# Antibody Fv variants against a bacterial DUF5069 protein

The site on this bacterial DUF5069 domain-containing protein posed a mixed chemical problem: acidic, basic and aromatic side chains lay close together on a largely helical surface. All structures and binding effects described here came from computational prediction, and none was measured.

Target sequence: MFVSPYEKVGGLVWFPRMLRKIRLRAEGRLPEEYHAYMGLGFDRRCLRFLRIEHEALVARVLAGGSDDEILEWACTHGHRPSETEILVWNEYMIKRGWRDTDAPASEFPEYKEQYGLGHRSDILTFFDFYEVDEGRRP

Starting Fv: VH: QVQLQQSGPRLVRPSQTLSLTCAISGDSVSNTLSFWNWIRQSPSRGLEWLGYTHFRKSFINDYAVSVKSRITVNPDTSRNQFTLQLNSVTPEDTALYYCARLKDLNGLNYWGQGTLVTVSS VL: QSALTQPASVSGSPGQSITISCTGTSSDDVSMEHASWYQQHPDKAPKVLLYYVSKRPSGVSSRFSGSKSGNTASLTISGLQAEDQADYHCSSRLDRVRVVFGGGTKLTVL

The two are predicted to dock like this:
């Protein structure tokens, strides 16, 4: 059902997952528990990185097309990241939850515990948390 | 319709714990679309969001940085209510305290009646 | 320090239109797409007027409208009436689902 946060389009993690949530919401298939988070959290980080607005992205996704086509739209209406920016984005995103100094990311251990996974010492990041929570990883 | 009814002491001594209860009717504290918030208001700070509890597979809490070390919001599904506990209070915690529901896209659409809490020796 | 800035006060005459602004001050973390507006009369709890920038709950007059441009949300009250005299608070979301409020605007109807 969901796309892994690790999945890439144009070399970028997270963006395919954000598009998938928009499509699921429009189809009435997005679980209600995810509705309040759309356009917030990592979605918002991604929107700011590409310098696009969530409302505009939703409209673009609903007009159809592939993830690659939608990313090209984002790059032309917002910001086209360089290879270095893509590397920094990916490595930053993949590691969120581990050794962050900023709230709320520095609070990942409490977050993990609230979801009943506090005993899992192998889950150190939000990306890995989503993999386990969503059933892609045991 | 949804109603939020607050209760709790109105006078608390410095260094003690402020504890308030918000009883819910017309909705459930475990409704996955609802975030159950505590907010306070004072002349010097205006409206100040303190934190919430929200049910997603389990209860998830989030708190304002300014009070994070001292605050707990506790849901109670059997009584359909949620409580605010604010530890180690000082006179700076004197304020009008509200509970409020944030639902999905509707903003803070239901508020309790407010409880003026005075922190004084 | 509030992440949302509102004017401290605004005034207008009956029948006029007035606009109250709310600007995100801490840049990338404030989501003005989720801006909401609350009316508060003396000794009353706040009451939601608008959410998600421009949506009105059932029972809120169409004289209240909202818009957004960039990092600024606006509440417009048309056909100003004496009962509109109140405090008006904007709010939005900071980061995930955290709520943030502006400092409030006192509207005086002259």
């Amino acid at each position: 059902m969901f796309v892994s946060p690790y999945e890439k389009v144009g070399g970028l993690v997270w963006f395919p997952r954000m598009l998938r949530k928009i499509r699921l919401r429009a189809e009435g298939r997005l679980p209600e528990e995810y509705h309040a988070y759309m356009g917030l959290g990592f979605d918002r980080r991604c929107l700011r990185f590409l310098r696009i607005e969530h409302e505009a992205l939703v409209a673009r996704v609903l007009a159809g097309g592939s993830d690659d086509e939608i990313l090209e739209w984002a790059c032309t209406h917002g910001h086209r990241p360089s290879e270095t920016e893509i590397l920094v984005w990916n490595e930053y995103m993949i590691k969120r939850g581990w050794r962050d100094t900023d709230a709320p990311a520095s609070e990942f251990p409490e977050y993990k515990e609230q979801y009943g996974l506090g005993h899992r010492s192998d889950i150190l990041t939000f990306f890995d948390f989503y993999e386990v929570d969503e059933g892609r990883r045991p | 319709q949804v109603q939020l009814q607050q209760s709790g002491p109105r006078l608390v001594r410095p260094s003690q714990t402020l504890s308030l209860t918000c009883a819910i009717s017309g909705d459930s504290v475990s409704n996955t679309l609802s975030f159950w918030n505590w907010i306070r208001q004072s002349p010097s700070r205006g409206l100040e969001w303190l934190g919430y509890t929200h049910f997603r597979k389990s209860f998830i809490n989030d708190y304002a940085v300014s009070v994070k070390s001292r605050i707990t919001v506790n849901p109670d599904t059997s009584r359909n209510q949620f409580t605010l506990q604010l530890n180690s209070v000082t006179p700076e915690d004197t304020a009008l305290y509200y509970c409020a529901r944030l639902k999905d896209l509707n903003g803070l659409n239901y508020w309790g009646q407010g409880t003026l809490v005075t922190v004084s020796s | 320090q509030s992440a949302l800035t509102q004017p401290a006060s605004v005034s207008g005459s009956p029948g006029q239109s007035i606009t109250i602004s709310c600007t995100g001050t801490s840049s990338d973390d404030v989501s003005m797409e989720h801006a909401s507006w609350y009316q508060q009369h003396p000794d009353k709890a706040p009451k939601v007027l608008l959410y998600y920038v421009s949506k009105r709950p059932s029972g809120v007059s169409s004289r209240f409208s909202g818009s957004k441009s960039g990092n600024t949300a606006s509440l417009t009250i048309s056909g100003l009436q004496a009962e509109d005299q109140a405090d008006y608070h904007c709010s939005s979301r900071l980061d995930r689902v955290r709520v943030v409020f502006g400092g409030g605007t006192k509207l005086t109807v002259l």

HC and LC mark the antibody's heavy and light chains, each numbered sequentially. Every candidate was compared with the parent sequence, the highest-ranked design at that point.

## 1. HC S58→H

HC S58→H, in CDR-H2, ranked about level with the parent sequence and was not kept. Histidine preserved serine's hydrogen bond to the backbone of target Q114 and added packing against target Q114 and Y115. HC K68 also gained a salt bridge to target E110, but these extra contacts brought no clear predicted benefit.

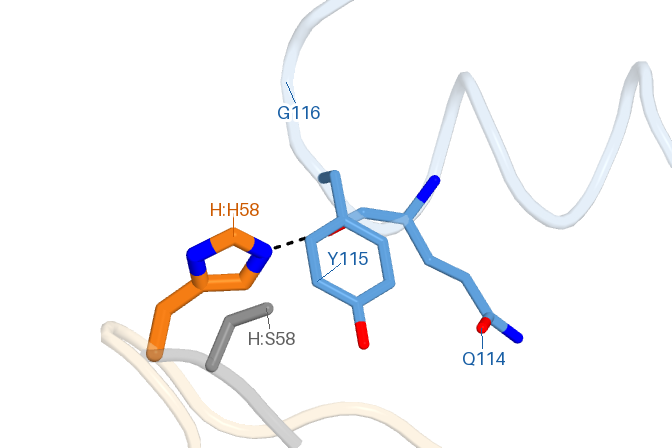
HC S58→H beside target Q114, Y115 and G116, with the old side chain gray, the new one orange and target residues blue. Dashes in these pictures mark polar contacts in a single prediction; the text goes by what most predictions agree on, which may be fewer bonds.

## 2. LC V30→K

LC V30→K ranked lower and was dropped. The backbone of this CDR-L1 valine had hydrogen-bonded to target R44, whereas the lysine candidate could not be placed reliably. A positive charge may have been unwelcome so near the target's arginines.

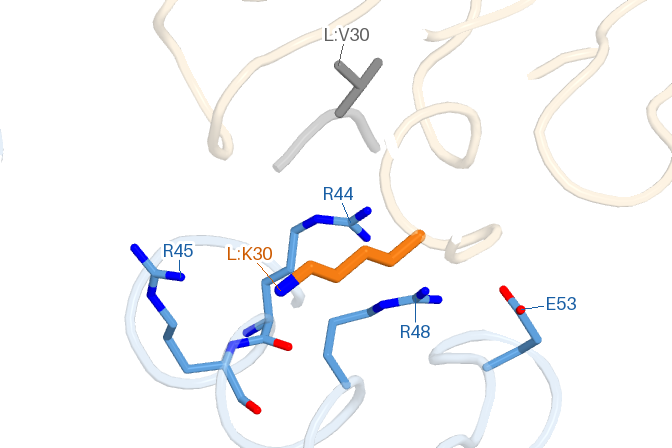
LC V30→K laid onto the earlier design's pose, with target R44, R45, R48 and E53.

## 3. HC D104→R

With HC D104→R, the candidate ranked lower, so aspartate stayed. This CDR-H3 residue had only grazed target R25, H35 and A36, and arginine left the binding mode uncertain. Its bulk, or its charge near target R25, could have been responsible.

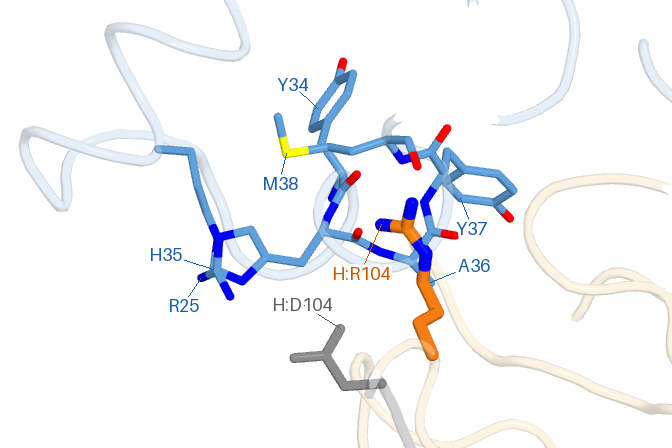
HC D104→R laid onto the earlier design's pose, with target R25 and Y34 through M38.

## 4. LC D29→R

The CDR-L1 substitution LC D29→R ranked lower and was set aside. Aspartate had formed a salt bridge with target R45. No dependable complex emerged with arginine, plausibly because the charge reversal turned attraction into repulsion.

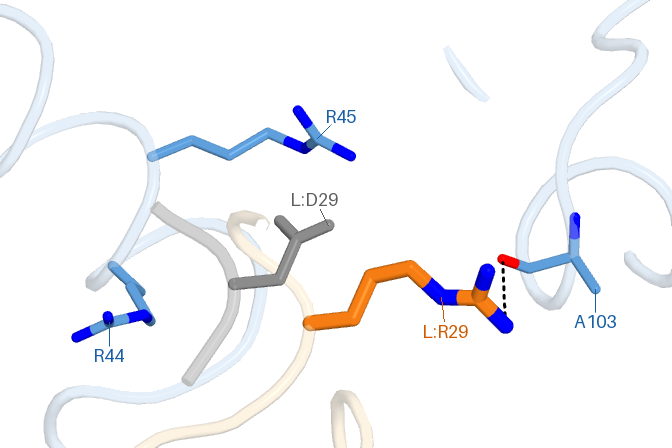
LC D29→R with target R44, R45 and A103.

## 5. HC I60→T + LC D29→E

Together, HC I60→T + LC D29→E ranked lower, and neither was retained. In the parent sequence, the CDR-H2 isoleucine lay against target Q114 and Y115, while the aspartate paired with target R45. The candidate had no trustworthy pose. Threonine offered less nonpolar surface and glutamate moved the charge outward, but their effects could not be separated.

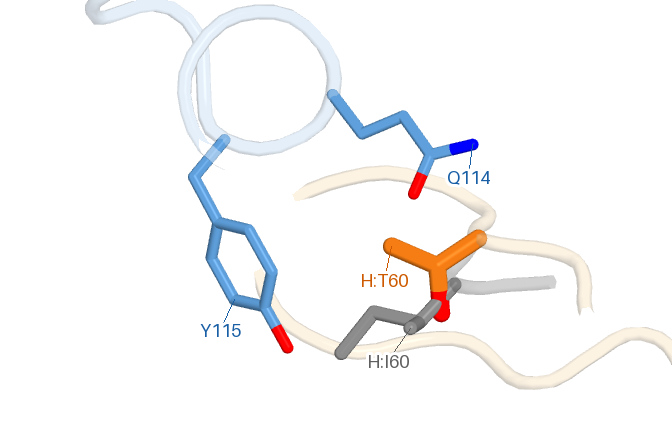
HC I60→T with target Q114 and Y115.

## 6. LC R98→P

LC R98→P ranked lower, leaving the parent sequence unchanged. The CDR-L3 arginine had made only glancing contact with target A103 and P104, too little to explain why the candidate lacked a reliable pose. Proline, which restricts the backbone, may have distorted the loop.

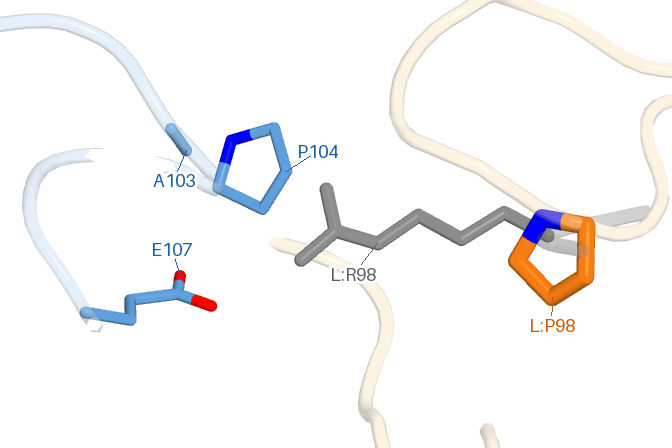
LC R98→P laid onto the earlier design's pose, with target A103, P104 and E107.

## 7. HC S58→R + HC D104→G

Together, HC S58→R + HC D104→G ranked far higher, and this candidate became the parent sequence. Where serine had hydrogen-bonded to the backbone of target Q114, arginine lay along target Q114 and Y115 and bonded to the latter's backbone. Glycine kept only a faint contact with target A36. Elsewhere, HC R56 lost its packing against target Y115, and LC D28 lost its backbone hydrogen bond to target R44 and its salt bridge to target R48.

Arginine's long stem and polar tip may have suited this surface, and glycine may have relieved CDR-H3 of a poorly paired charge. Neither substitution was tested alone, so the gain belonged to the pair.

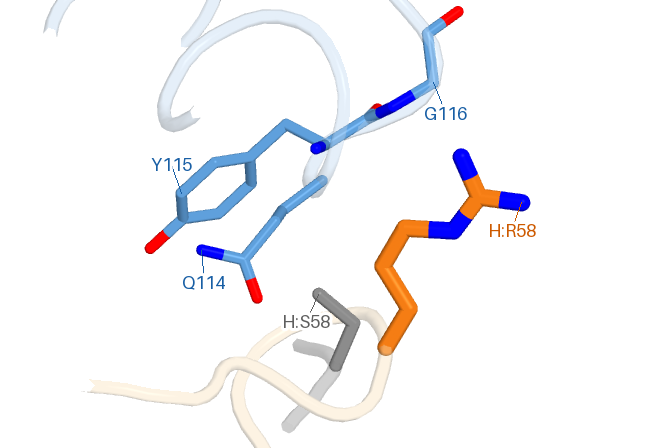
HC S58→R with target Q114, Y115 and G116.

## 8. HC F35→L

HC F35→L, in CDR-H1, ranked far lower and was discarded. Phenylalanine only brushed target Y37 in the parent sequence, yet the leucine candidate could not be positioned with confidence. That slight contact did not explain so large a loss, though the ring might have supported neighboring loops.

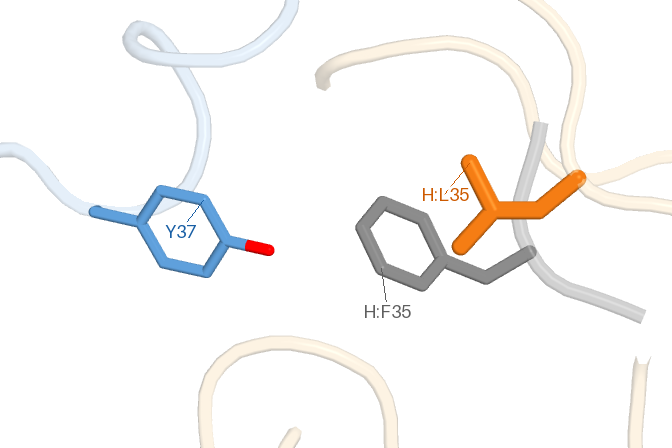
HC F35→L with target Y37.

## 9. LC V97→R

The candidate carrying LC V97→R ranked far lower and was not kept. Valine in CDR-L3 had rested against target Y37. Arginine preserved that packing and added hydrogen bonds to target Y37 and Y115, while LC R96 gained contact with target L40. The cost of fitting a large, charged group among tyrosines may have outweighed those bonds.

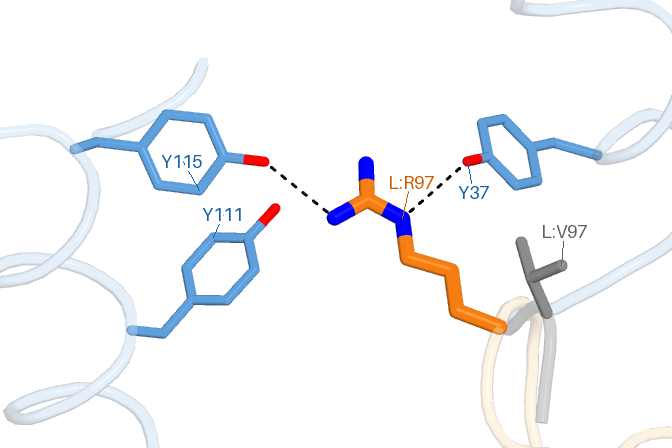
LC V97→R with target Y37, Y111 and Y115.

## 10. HC R56→V

HC R56→V ranked lower, so arginine remained. From CDR-H2, it had formed salt bridges with target E33 and D133 and a hydrogen bond with target Y34. Valine offered only packing against target Y115. HC F35 gained packing with target Y37 and LC D28 recovered its bonds to target R44 and R48, apparently too little to replace the polar network.

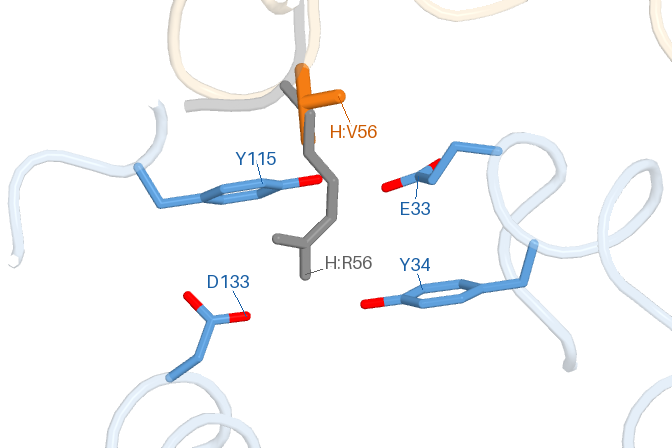
HC R56→V with target E33, Y34, Y115 and D133.

## 11. HC I60→E + HC N61→T

The CDR-H2 pair HC I60→E + HC N61→T ranked far lower and was dropped. Isoleucine had covered target Q114 and Y115, and the asparagine backbone had hydrogen-bonded to target Q114. The candidate gave no convincing complex. As in candidate 5, a polar replacement for isoleucine was a plausible cause, but a second substitution again prevented attribution.

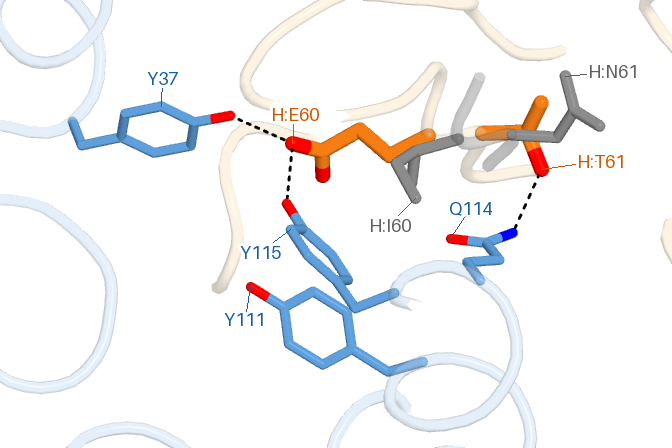
HC I60→E + HC N61→T with target Y37, Y111, Q114 and Y115.

## 12. LC V97→A

LC V97→A ranked higher and was carried into the parent sequence. Alanine gave up most of valine's contact with target Y37. However, LC D28 regained its backbone hydrogen bond to target R44 and its salt bridge to target R48, and LC H34 bonded to the backbone of target A36. Taken with candidate 9, this suggested that a small side chain here let the light chain settle more favorably.

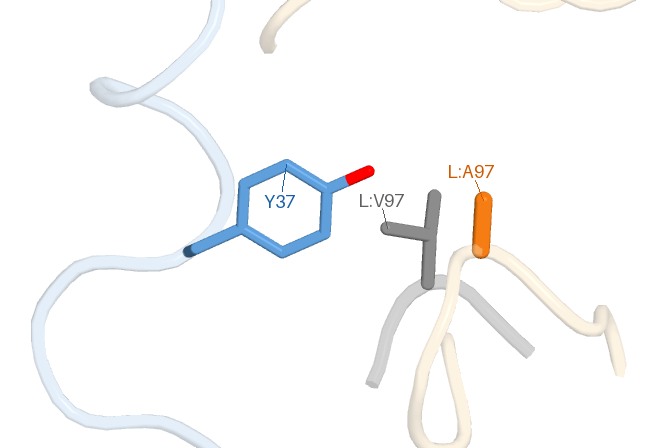
LC V97→A with target Y37.

## 13. LC L94→T

In CDR-L3, LC L94→T ranked lower and was not retained. Leucine had no persistent target contact, and threonine only skimmed target L40. HC R56 gained packing with target E33, as did LC R96 with target P104. Against that, HC L33 lost its packing with target E33, and target A36 lost both HC L105 packing and the LC H34 hydrogen bond. The effect was probably indirect, through loop shape.

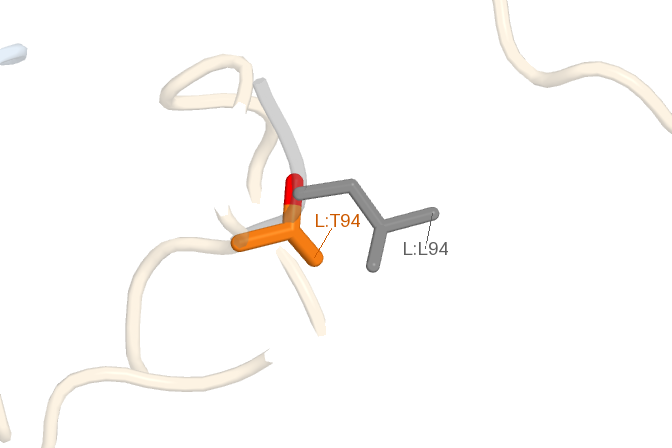
LC L94→T, with no target residue near enough to be drawn.

## 14. HC R56→K

HC R56→K ranked far lower, and the parent sequence stood. Lysine lay against target Y34 but reproduced neither arginine's hydrogen bond to it nor the salt bridges to target E33 and D133. HC K57 also lost its hydrogen bond to the backbone of target D133, although HC F35 gained packing with target Y37. Since valine had also ranked lower, the position appeared to need arginine's reach and branched guanidinium group, beyond a positive charge alone.

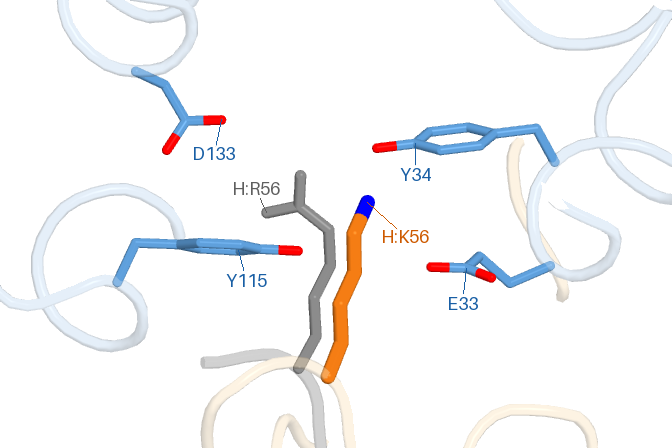
HC R56→K with target E33, Y34, Y115 and D133.

## 15. LC D95→S

With LC D95→S, the candidate ranked far lower and was set aside. The CDR-L3 aspartate had sat against target P104, whereas serine scarcely reached target G41 and P104. New contacts joined HC R56 to target Y115, HC R58 to target G116 and the LC S26 backbone to target R48. However, the contacts with target E33 and A36 lost in candidate 13 disappeared here too, suggesting an unfavorable shift across both chains.

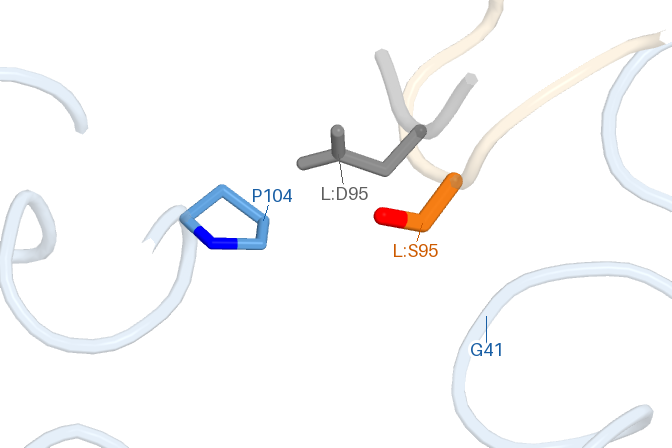
LC D95→S with target G41 and P104.

## 16. HC L33→G

HC L33→G, in CDR-H1, ranked far higher and was kept. Leucine had pressed against target E32 and E33, which glycine hardly touched. Neighboring HC T32 now packed against and hydrogen-bonded to target E33, and HC F35 gained packing with target A36. The LC H34 bond to the backbone of target A36 was lost, as was LC R96 packing with target Y111. Removing a hydrophobic side chain from this acidic patch may have made room for a better-matched polar partner.

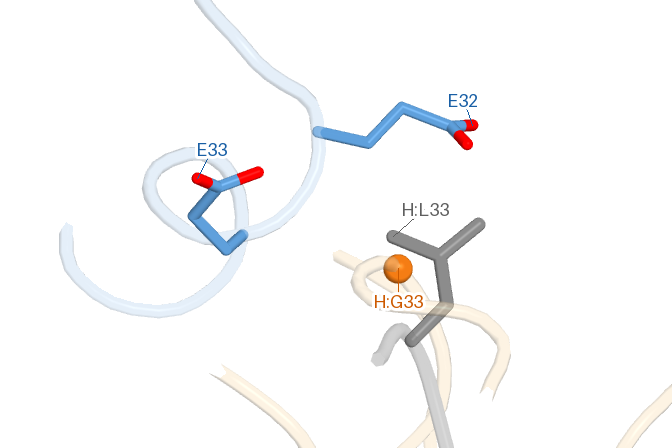
HC L33→G with target E32 and E33.

## The resulting design and the target's preferences

Candidate 16 was the best overall and ranked far higher than the start, with a confidently predicted interface. It carried HC L33→G + HC S58→R + HC D104→G + LC V97→A.

Final Fv: VH: QVQLQQSGPRLVRPSQTLSLTCAISGDSVSNTGSFWNWIRQSPSRGLEWLGYTHFRKRFINDYAVSVKSRITVNPDTSRNQFTLQLNSVTPEDTALYYCARLKGLNGLNYWGQGTLVTVSS VL: QSALTQPASVSGSPGQSITISCTGTSSDDVSMEHASWYQQHPDKAPKVLLYYVSKRPSGVSSRFSGSKSGNTASLTISGLQAEDQADYHCSSRLDRARVVFGGGTKLTVL

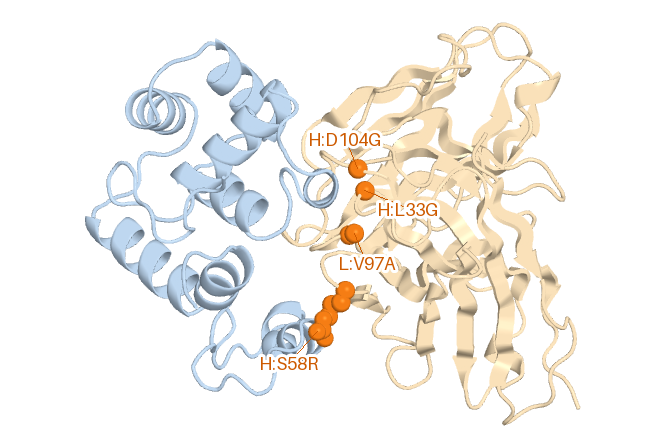
The whole final complex, with the target pale blue, the binder pale orange and side chains that differ from the start as orange spheres.

The predictions favored charges matched to each patch. In the final model, HC R56 and HC K57 paired with target D133, while HC K68, LC R96 and LC R98 paired with target E107. Acidic LC D28 met the basic patch at target R44 and R48. Packing came from aromatic HC F35 at target A36 and Y37, nonpolar HC I60 at target Q114 and Y115, and LC D95 at target P104.

They also favored small residues where bulk seemed to hinder neighbors: glycine at HC 33 and alanine at LC 97. Arginine at HC 58 and glycine at HC 104 were supported only as a pair. The predictions argued against adding positive charge at LC 29, LC 30, LC 97 or HC 104, placing proline at LC 98, or trimming HC F35, LC L94 or LC D95. At HC 56, they favored arginine even over lysine.